# Editing a nanobody against a Bacteroidota response regulator

The target is a response regulator transcription factor from Bacteroidota, or possibly one domain of it.

Target sequence: MTNKKILIVDDEADIRFLLKRALTSHNYAVVEAENLKQGLELYTQTDPDIVILDVNLPDGSGLYYARKFKNEKNIVIFISADNDKLADGFKELGANGFLKKPFVISQLLEVINQVQTNTTTIN

Starting nanobody, numbered sequentially along the chain: QVQLVESGGGLVQAGDSLRLSCAASGLTGPIVIMGWFRQAPGREREFVASIYARNGSTYGTDSVKGRFAISRDNAKNTMYLQMNSLKPEDTAVYYCAADISDRSGELKEYWGQGTQVTVSS

Computed backbone of the complex, before any changes:
Amino acid sequence: MTNKKILIVDDEADIRFLLKRALTSHNYAVVEAENLKQGLELYTQTDPDIVILDVNLPDGSGLYYARKFKNEKNIVIFISADNDKLADGFKELGANGFLKKPFVISQLLEVINQVQTNTTTIN
Amino acid sequence: QVQLVESGGGLVQAGDSLRLSCAASGLTGPIVIMGWFRQAPGREREFVASIYARNGSTYGTDSVKGRFAISRDNAKNTMYLQMNSLKPEDTAVYYCAADISDRSGELKEYWGQGTQVTVSS
Repeated sequence: MTNKKILIVDDEADIRFLLKRALTSHNYAVVEAENLKQGLELYTQTDPDIVILDVNLPDGSGLYYARKFKNEKNIVIFISADNDKLADGFKELGANGFLKKPFVISQLLEVINQVQTNTTTIN
Repeated sequence: QVQLVESGGGLVQAGDSLRLSCAASGLTGPIVIMGWFRQAPGREREFVASIYARNGSTYGTDSVKGRFAISRDNAKNTMYLQMNSLKPEDTAVYYCAADISDRSGELKEYWGQGTQVTVSS
């Protein structure tokens, strides 16, 4: 049985380390990218079920690129230090969820569960 | 029918300023996000800056922060890139791009033709 795969795109090494450790302990297979170029390459190579996408990256904006990480089956979740500016707008940008920094891991897991539940309610 | 048209490119000296414009016409729905990209000869096209239409949030890459400023004229559906303290490394074709909703709410990506910026030393 293959674990669901998460791609993390965030330029802060401490954040990536924390997320990878926590998500791996919850049975996710985790792949990391530190910028959008690497993120898009890994997205194509690994076809992740979930993409956690930072908004501000050294080579571009997660806001502009979110739709390029989205397909019919996957989930895209923004993480951002910016305040509530995205709370109403993330769906029009192609994301399924949004989480404001700073956050604890339980908040991230809750957002993941909520967006997965909403994705499967069409049944 | 949706068209993005860039203008304002040219040949300048290092340290000069230029202002690029991107005019959008033929819209099928609201502009959601706009951006500037650039491509130097022999290099991949790269993101420069973007502006989110809902709240005007802007972002520019580290290589242009402090020098370039993106803005938007809400009344004219026109985006600008103010480029200050230009360097030879900024020489490229500059493209505007936008994600624009159609009547069904589906987001479509549009690109301009590009405008050349050449910065001599």

All structures here are computed, so every effect on binding is a prediction rather than a measurement.

## The CDR3 and CDR2 loops

What does E109→M do in the binder's CDR3, where the glutamate hydrogen-bonds to target Y64 and forms a salt bridge with target K68?

The variant badly underperforms its parent, the starting design, in silico, and no reliable binding pose emerges. Methionine has a similar length but lacks the carboxylate, which probably costs both polar links.

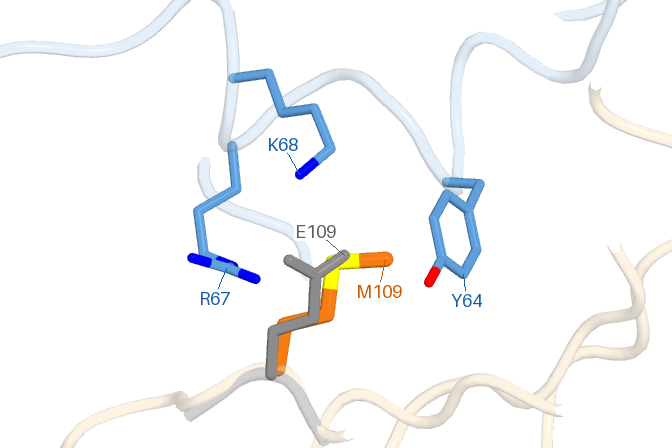
E109→M on the parent's pose, with the old side chain gray, the new one orange and target Y64, R67 and K68 blue. Each close-up shows one of several predicted models, with close polar atoms joined by dashes; some don't hold up in repeat predictions, and the text doesn't count them.

How does S101→L fare, given that this CDR3 serine has no lasting contact with the target?

It too underperforms by a wide margin and cannot be placed with confidence. The contacts do not explain this, though leucine might disturb the loop's shape.

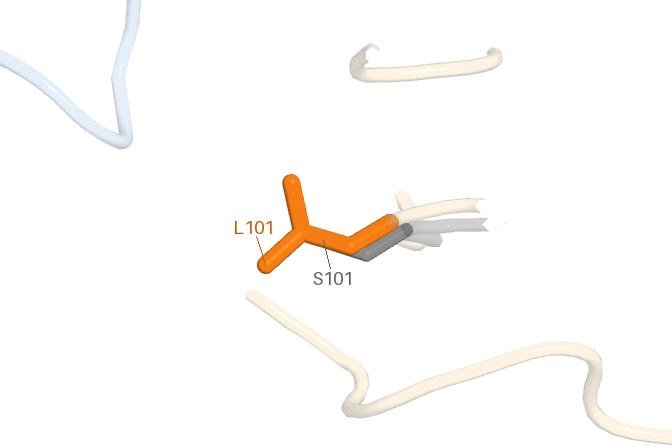
S101→L, with no target residue close enough to draw.

What about R54→A in CDR2, where the arginine rests against target G89 and pairs with target E92?

The parent far outperforms it in silico. No convincing complex forms, plausibly because alanine has neither the reach nor the charge to engage E92.

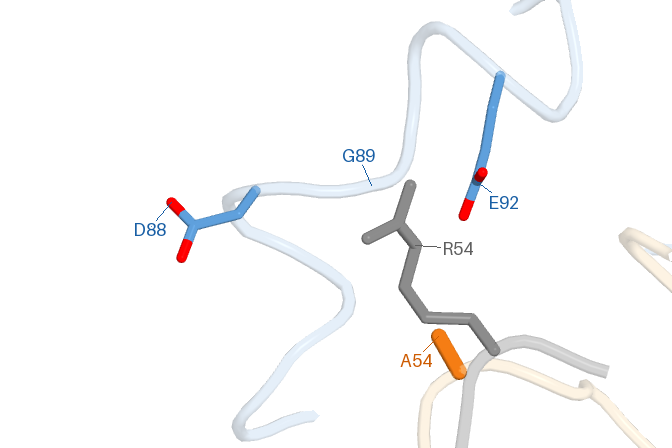
R54→A beside target D88, G89 and E92.

What follows from Y52→W + S57→D + D99→S + L107→M? Binder Y52 lies against target L63, L86, E92 and L93, hydrogen-bonding to E92 and the G89 backbone. S57 grazes target K85, while D99 forms a salt bridge with target R67 and L107 leans on it.

This combination underperforms heavily in silico, leaving the pose uncertain. Both loops change together, so no single edit can be blamed.

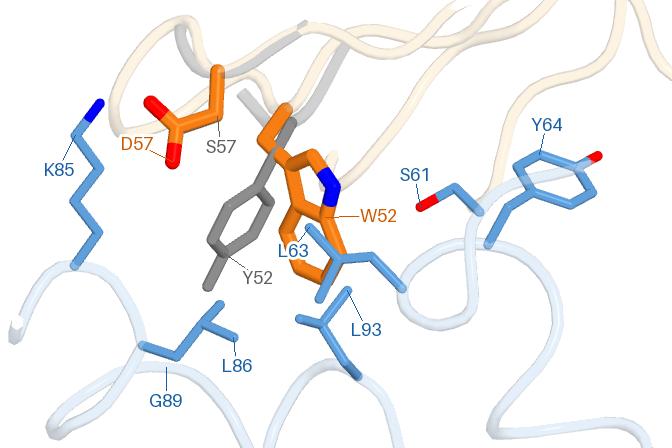
Y52→W + S57→D on the parent's pose, near target L63, K85, L86, G89 and L93.

## CDR1 and the target's N56 to Y64 stretch

Where does V32→P + I33→T + S57→A + Y59→I lead? Binder V32 touches target E92, I33 sits against target L63, Y64 and L93, and S57 brushes target K85. Y59 covers the target loop at N56, L57, G60 and S61, hydrogen-bonding to the L57 backbone.

In silico it underperforms severely, with no dependable pose. Losing I33's hydrophobic bulk or Y59's hydrogen bond could each contribute.

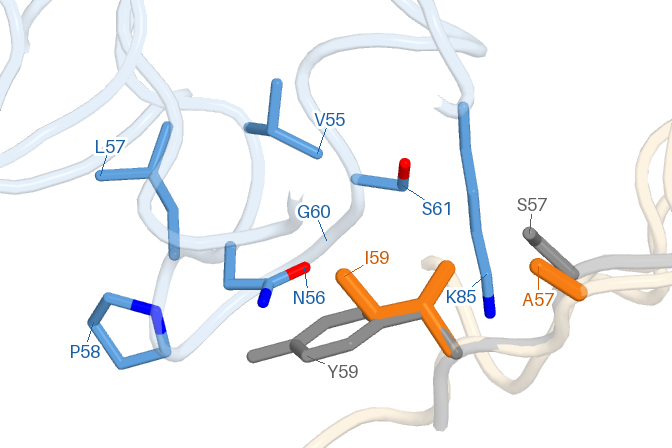
Y59→I + S57→A on the parent's pose, near target N56, L57, G60, S61 and K85.

And V32→R + G35→Y + Y59→Q + A97→M? Binder V32 meets target E92, Y59 covers the same target loop, and G35 and A97 only skim target Y64.

The starting design far outperforms this variant in silico and remains the parent. The variant's placement is unresolved. Larger residues at 35 and 97 may crowd Y64, but the round cannot separate that from the other edits.

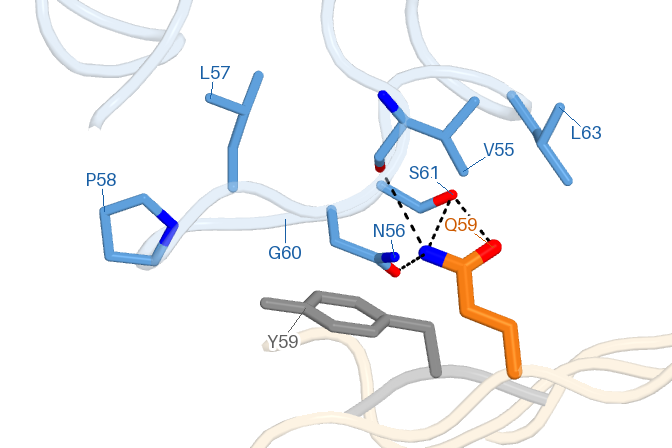
Y59→Q beside target N56, L57, G60 and S61.

What happens with I33→A alone, which shortens the binder side chain lying against target L63, Y64 and L93?

It underperforms sharply in silico. The nanobody adopts a different pose, with A33 just reaching target F103 and V104. This suggests that isoleucine's fit against the hydrophobic patch helps hold the original orientation.

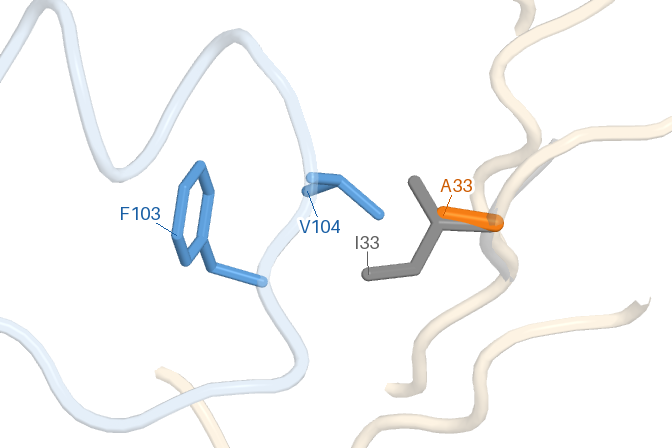
I33→A near target F103 and V104, with the parent overlaid on the variant's pose.

## Around target R67 and E92

What comes of D99→L, at the CDR3 aspartate that forms a salt bridge with target R67?

The variant outperforms the parent in silico and takes its place. L99 nestles against target Y64 and R67, binder L107 gains contact with target L93, and binder E109 loses its bridge to target K68. Covering the tyrosine ring and the arginine's carbon chain seems to be worth more here than the charge pair.

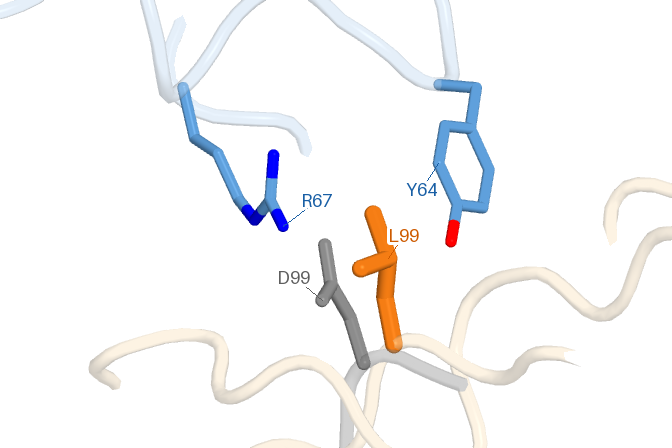
D99→L beside target Y64 and R67.

How about P30→R + A53→V + N55→A + G56→D? Of these binder residues, only N55 steadily meets the target, touching K85 and hydrogen-bonding to its backbone.

This set outperforms the parent in silico, and all four edits carry forward. R30 adds a salt bridge to target E92, A55 still touches K85 without the hydrogen bond, and V53 and D56 make no lasting contact. The new bridge is a plausible cause, although no round isolates it.

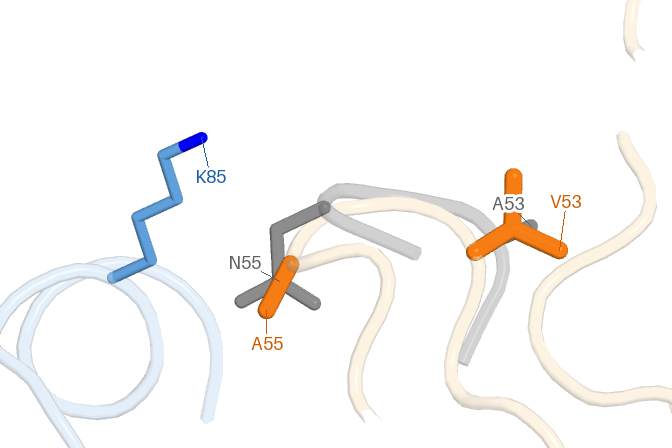
N55→A + A53→V with target K85.

What is the effect of L107→Q, where the binder's leucine now spans target R67 and L93?

It underperforms in silico. Q107 trades those contacts for a hydrogen bond to the backbone of target E92, and binder Y52 picks up target L86. These gains apparently do not repay the lost nonpolar packing.

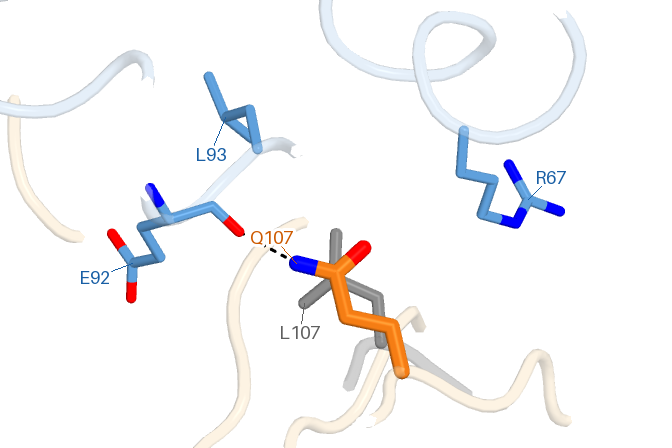
L107→Q with target R67, E92 and L93.

## CDR2 and the surface it faces

What does Y52→W + R54→G + S57→N + L99→I bring? Binder Y52 contacts target L63, E92 and L93 and hydrogen-bonds to G89 and E92. R54 lies along target D88 and G89 and pairs with E92, S57 has no steady partner, and L99 meets target Y64 and R67.

The result is about level in silico, so the parent stays. W52 loses the G89 hydrogen bond but spreads onto target K85, L86 and G89. G54 hardly reaches E92, N57 grazes target L63 and N83, I99 keeps leucine's partners, and binder E109 gains packing against R67. The broader ring may offset the lost arginine.

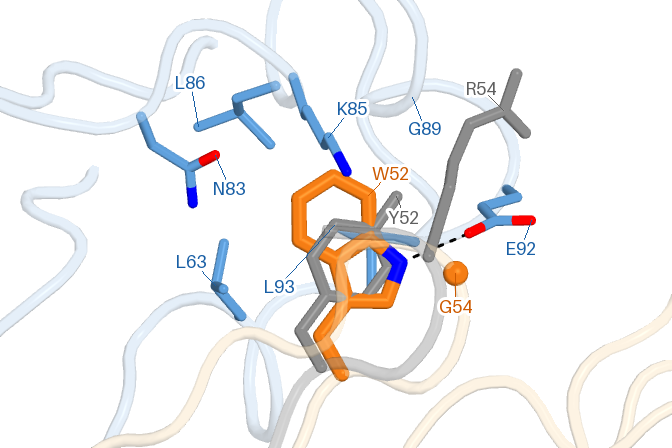
Y52→W + R54→G among target L63, K85, L86, G89, E92 and L93.

How does R30→K + R54→L + S57→G + Y59→M compare? Both binder arginines pair with target E92, S57 lacks a steady contact, and Y59 holds the target loop around L57.

In silico, it underperforms. K30 keeps its salt bridge, L54 only brushes G89 and E92, and M59 covers the loop without the backbone hydrogen bond. Binder Y52 also loses both hydrogen bonds and its packing against E92. The thinner polar network is a likely reason.

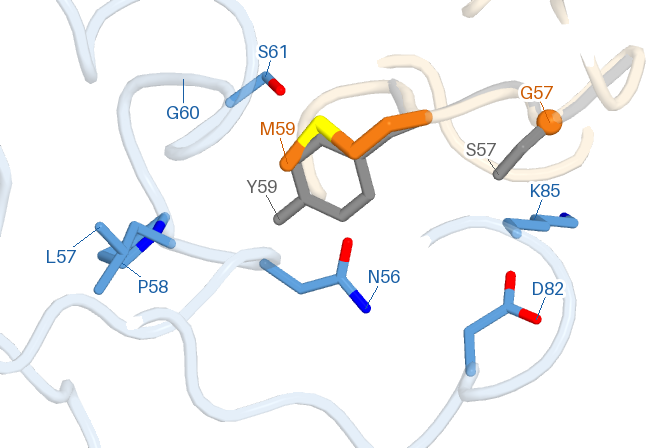
Y59→M + S57→G near target N56, L57, G60, S61 and K85.

What about V53→L, at a binder position with no stable target contact?

It roughly matches the parent in silico and is not kept. Leucine finds no steady partner either, which probably explains the tie.

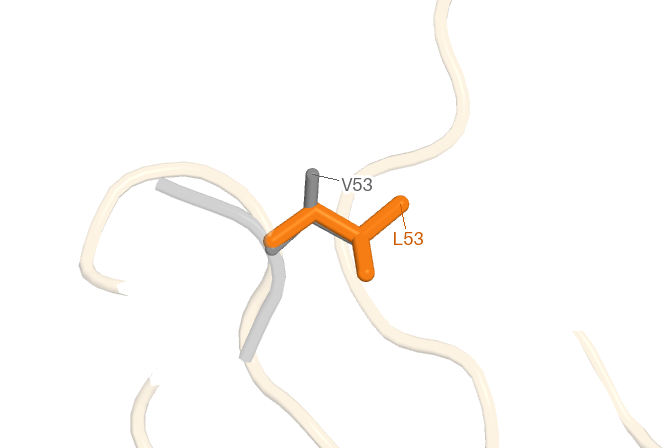
V53→L, with no target residue near enough to show.

## Side chains facing target L63 and Y64

What results from R30→D + V32→Y + I33→T + E109→Q? Binder R30 and V32 meet target E92, and I33 sits on target L63, Y64 and L93. E109 hydrogen-bonds to target Y64 and now pairs with R67.

The variant greatly underperforms in silico and has no trustworthy pose. D30 may repel E92, T33 offers less hydrophobic surface and Q109 lacks a charge, but their shares are unknown.

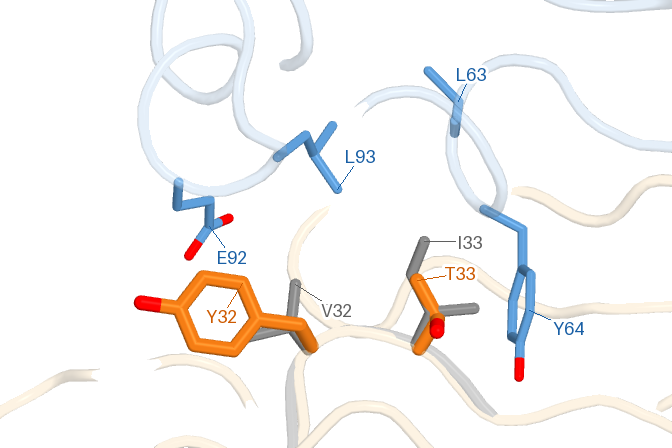
I33→T + V32→Y on the parent's pose, with target L63, Y64, E92 and L93.

And E109→V alone, replacing the binder glutamate that links to target Y64 and R67?

The parent outperforms it by far in silico. As with methionine, no credible pose appears, suggesting that this position needs polar contacts that a hydrophobic residue cannot supply.

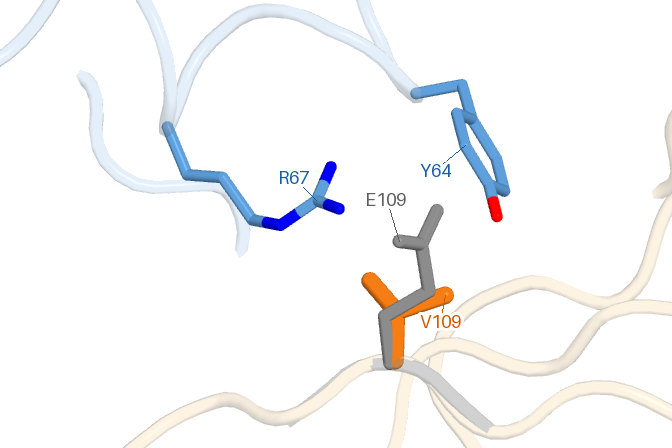
E109→V on the parent's pose, beside target Y64 and R67.

What does Y52→E do, where the binder's tyrosine lies against target L63, E92 and L93 and hydrogen-bonds to G89 and E92?

It underperforms in silico. E52 retains L63 and L93 but neither hydrogen bond, while binder V32 gains target L93 and binder F47 gains target Y64 and Y65. Losing the ring and placing an acid near E92 probably both hurt.

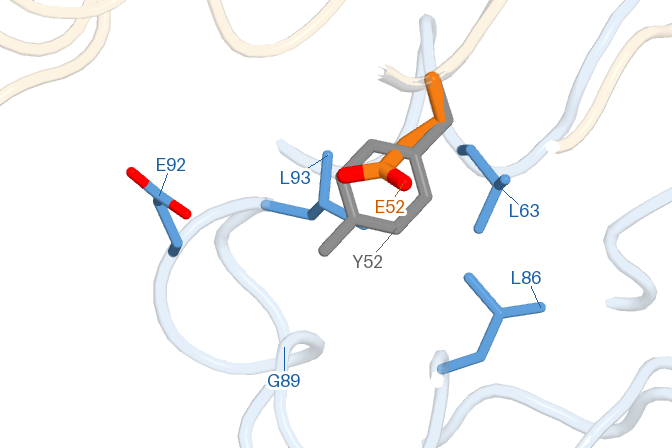
Y52→E among target L63, L86, G89, E92 and L93.

## The whole interface

The best design carries P30→R + A53→V + N55→A + G56→D + D99→L. It far outperforms the start in silico, with a confidently predicted interface.

Final sequence: QVQLVESGGGLVQAGDSLRLSCAASGLTGRIVIMGWFRQAPGREREFVASIYVRADSTYGTDSVKGRFAISRDNAKNTMYLQMNSLKPEDTAVYYCAALISDRSGELKEYWGQGTQVTVSS

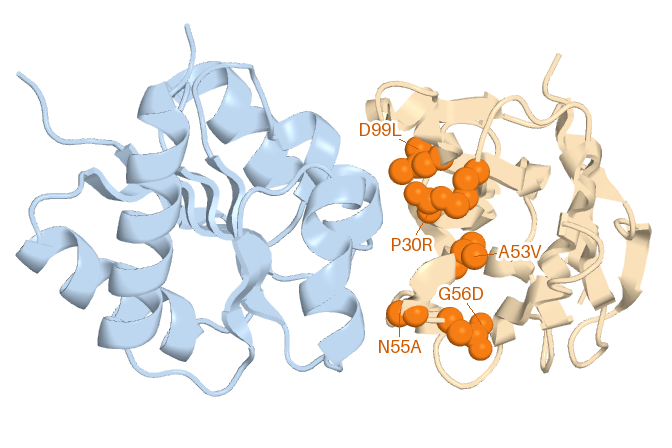
The final complex, with the target pale blue, the binder pale orange and side chains that differ from the start as orange spheres.

What does this target want from a binder?

The predictions favor hydrophobic side chains at binder positions 33, 99 and 107, covering target L63, Y64, R67 and L93. They also favor an aromatic hydrogen-bond donor at 52 and glutamate at 109, the latter facing target Y64 and a nearby positive charge. Positive residues at 30 and 54 appear to suit target E92, and tyrosine at 59 the loop around target L57, though that evidence comes mostly from combined edits.

The predictions argue against shrinking binder I33, making 109 hydrophobic, or placing glutamate at 52, glutamine at 107 or leucine at 101. They also disfavor trimming R54 to alanine, at least in the starting design, where it supplies the only salt bridge to target E92.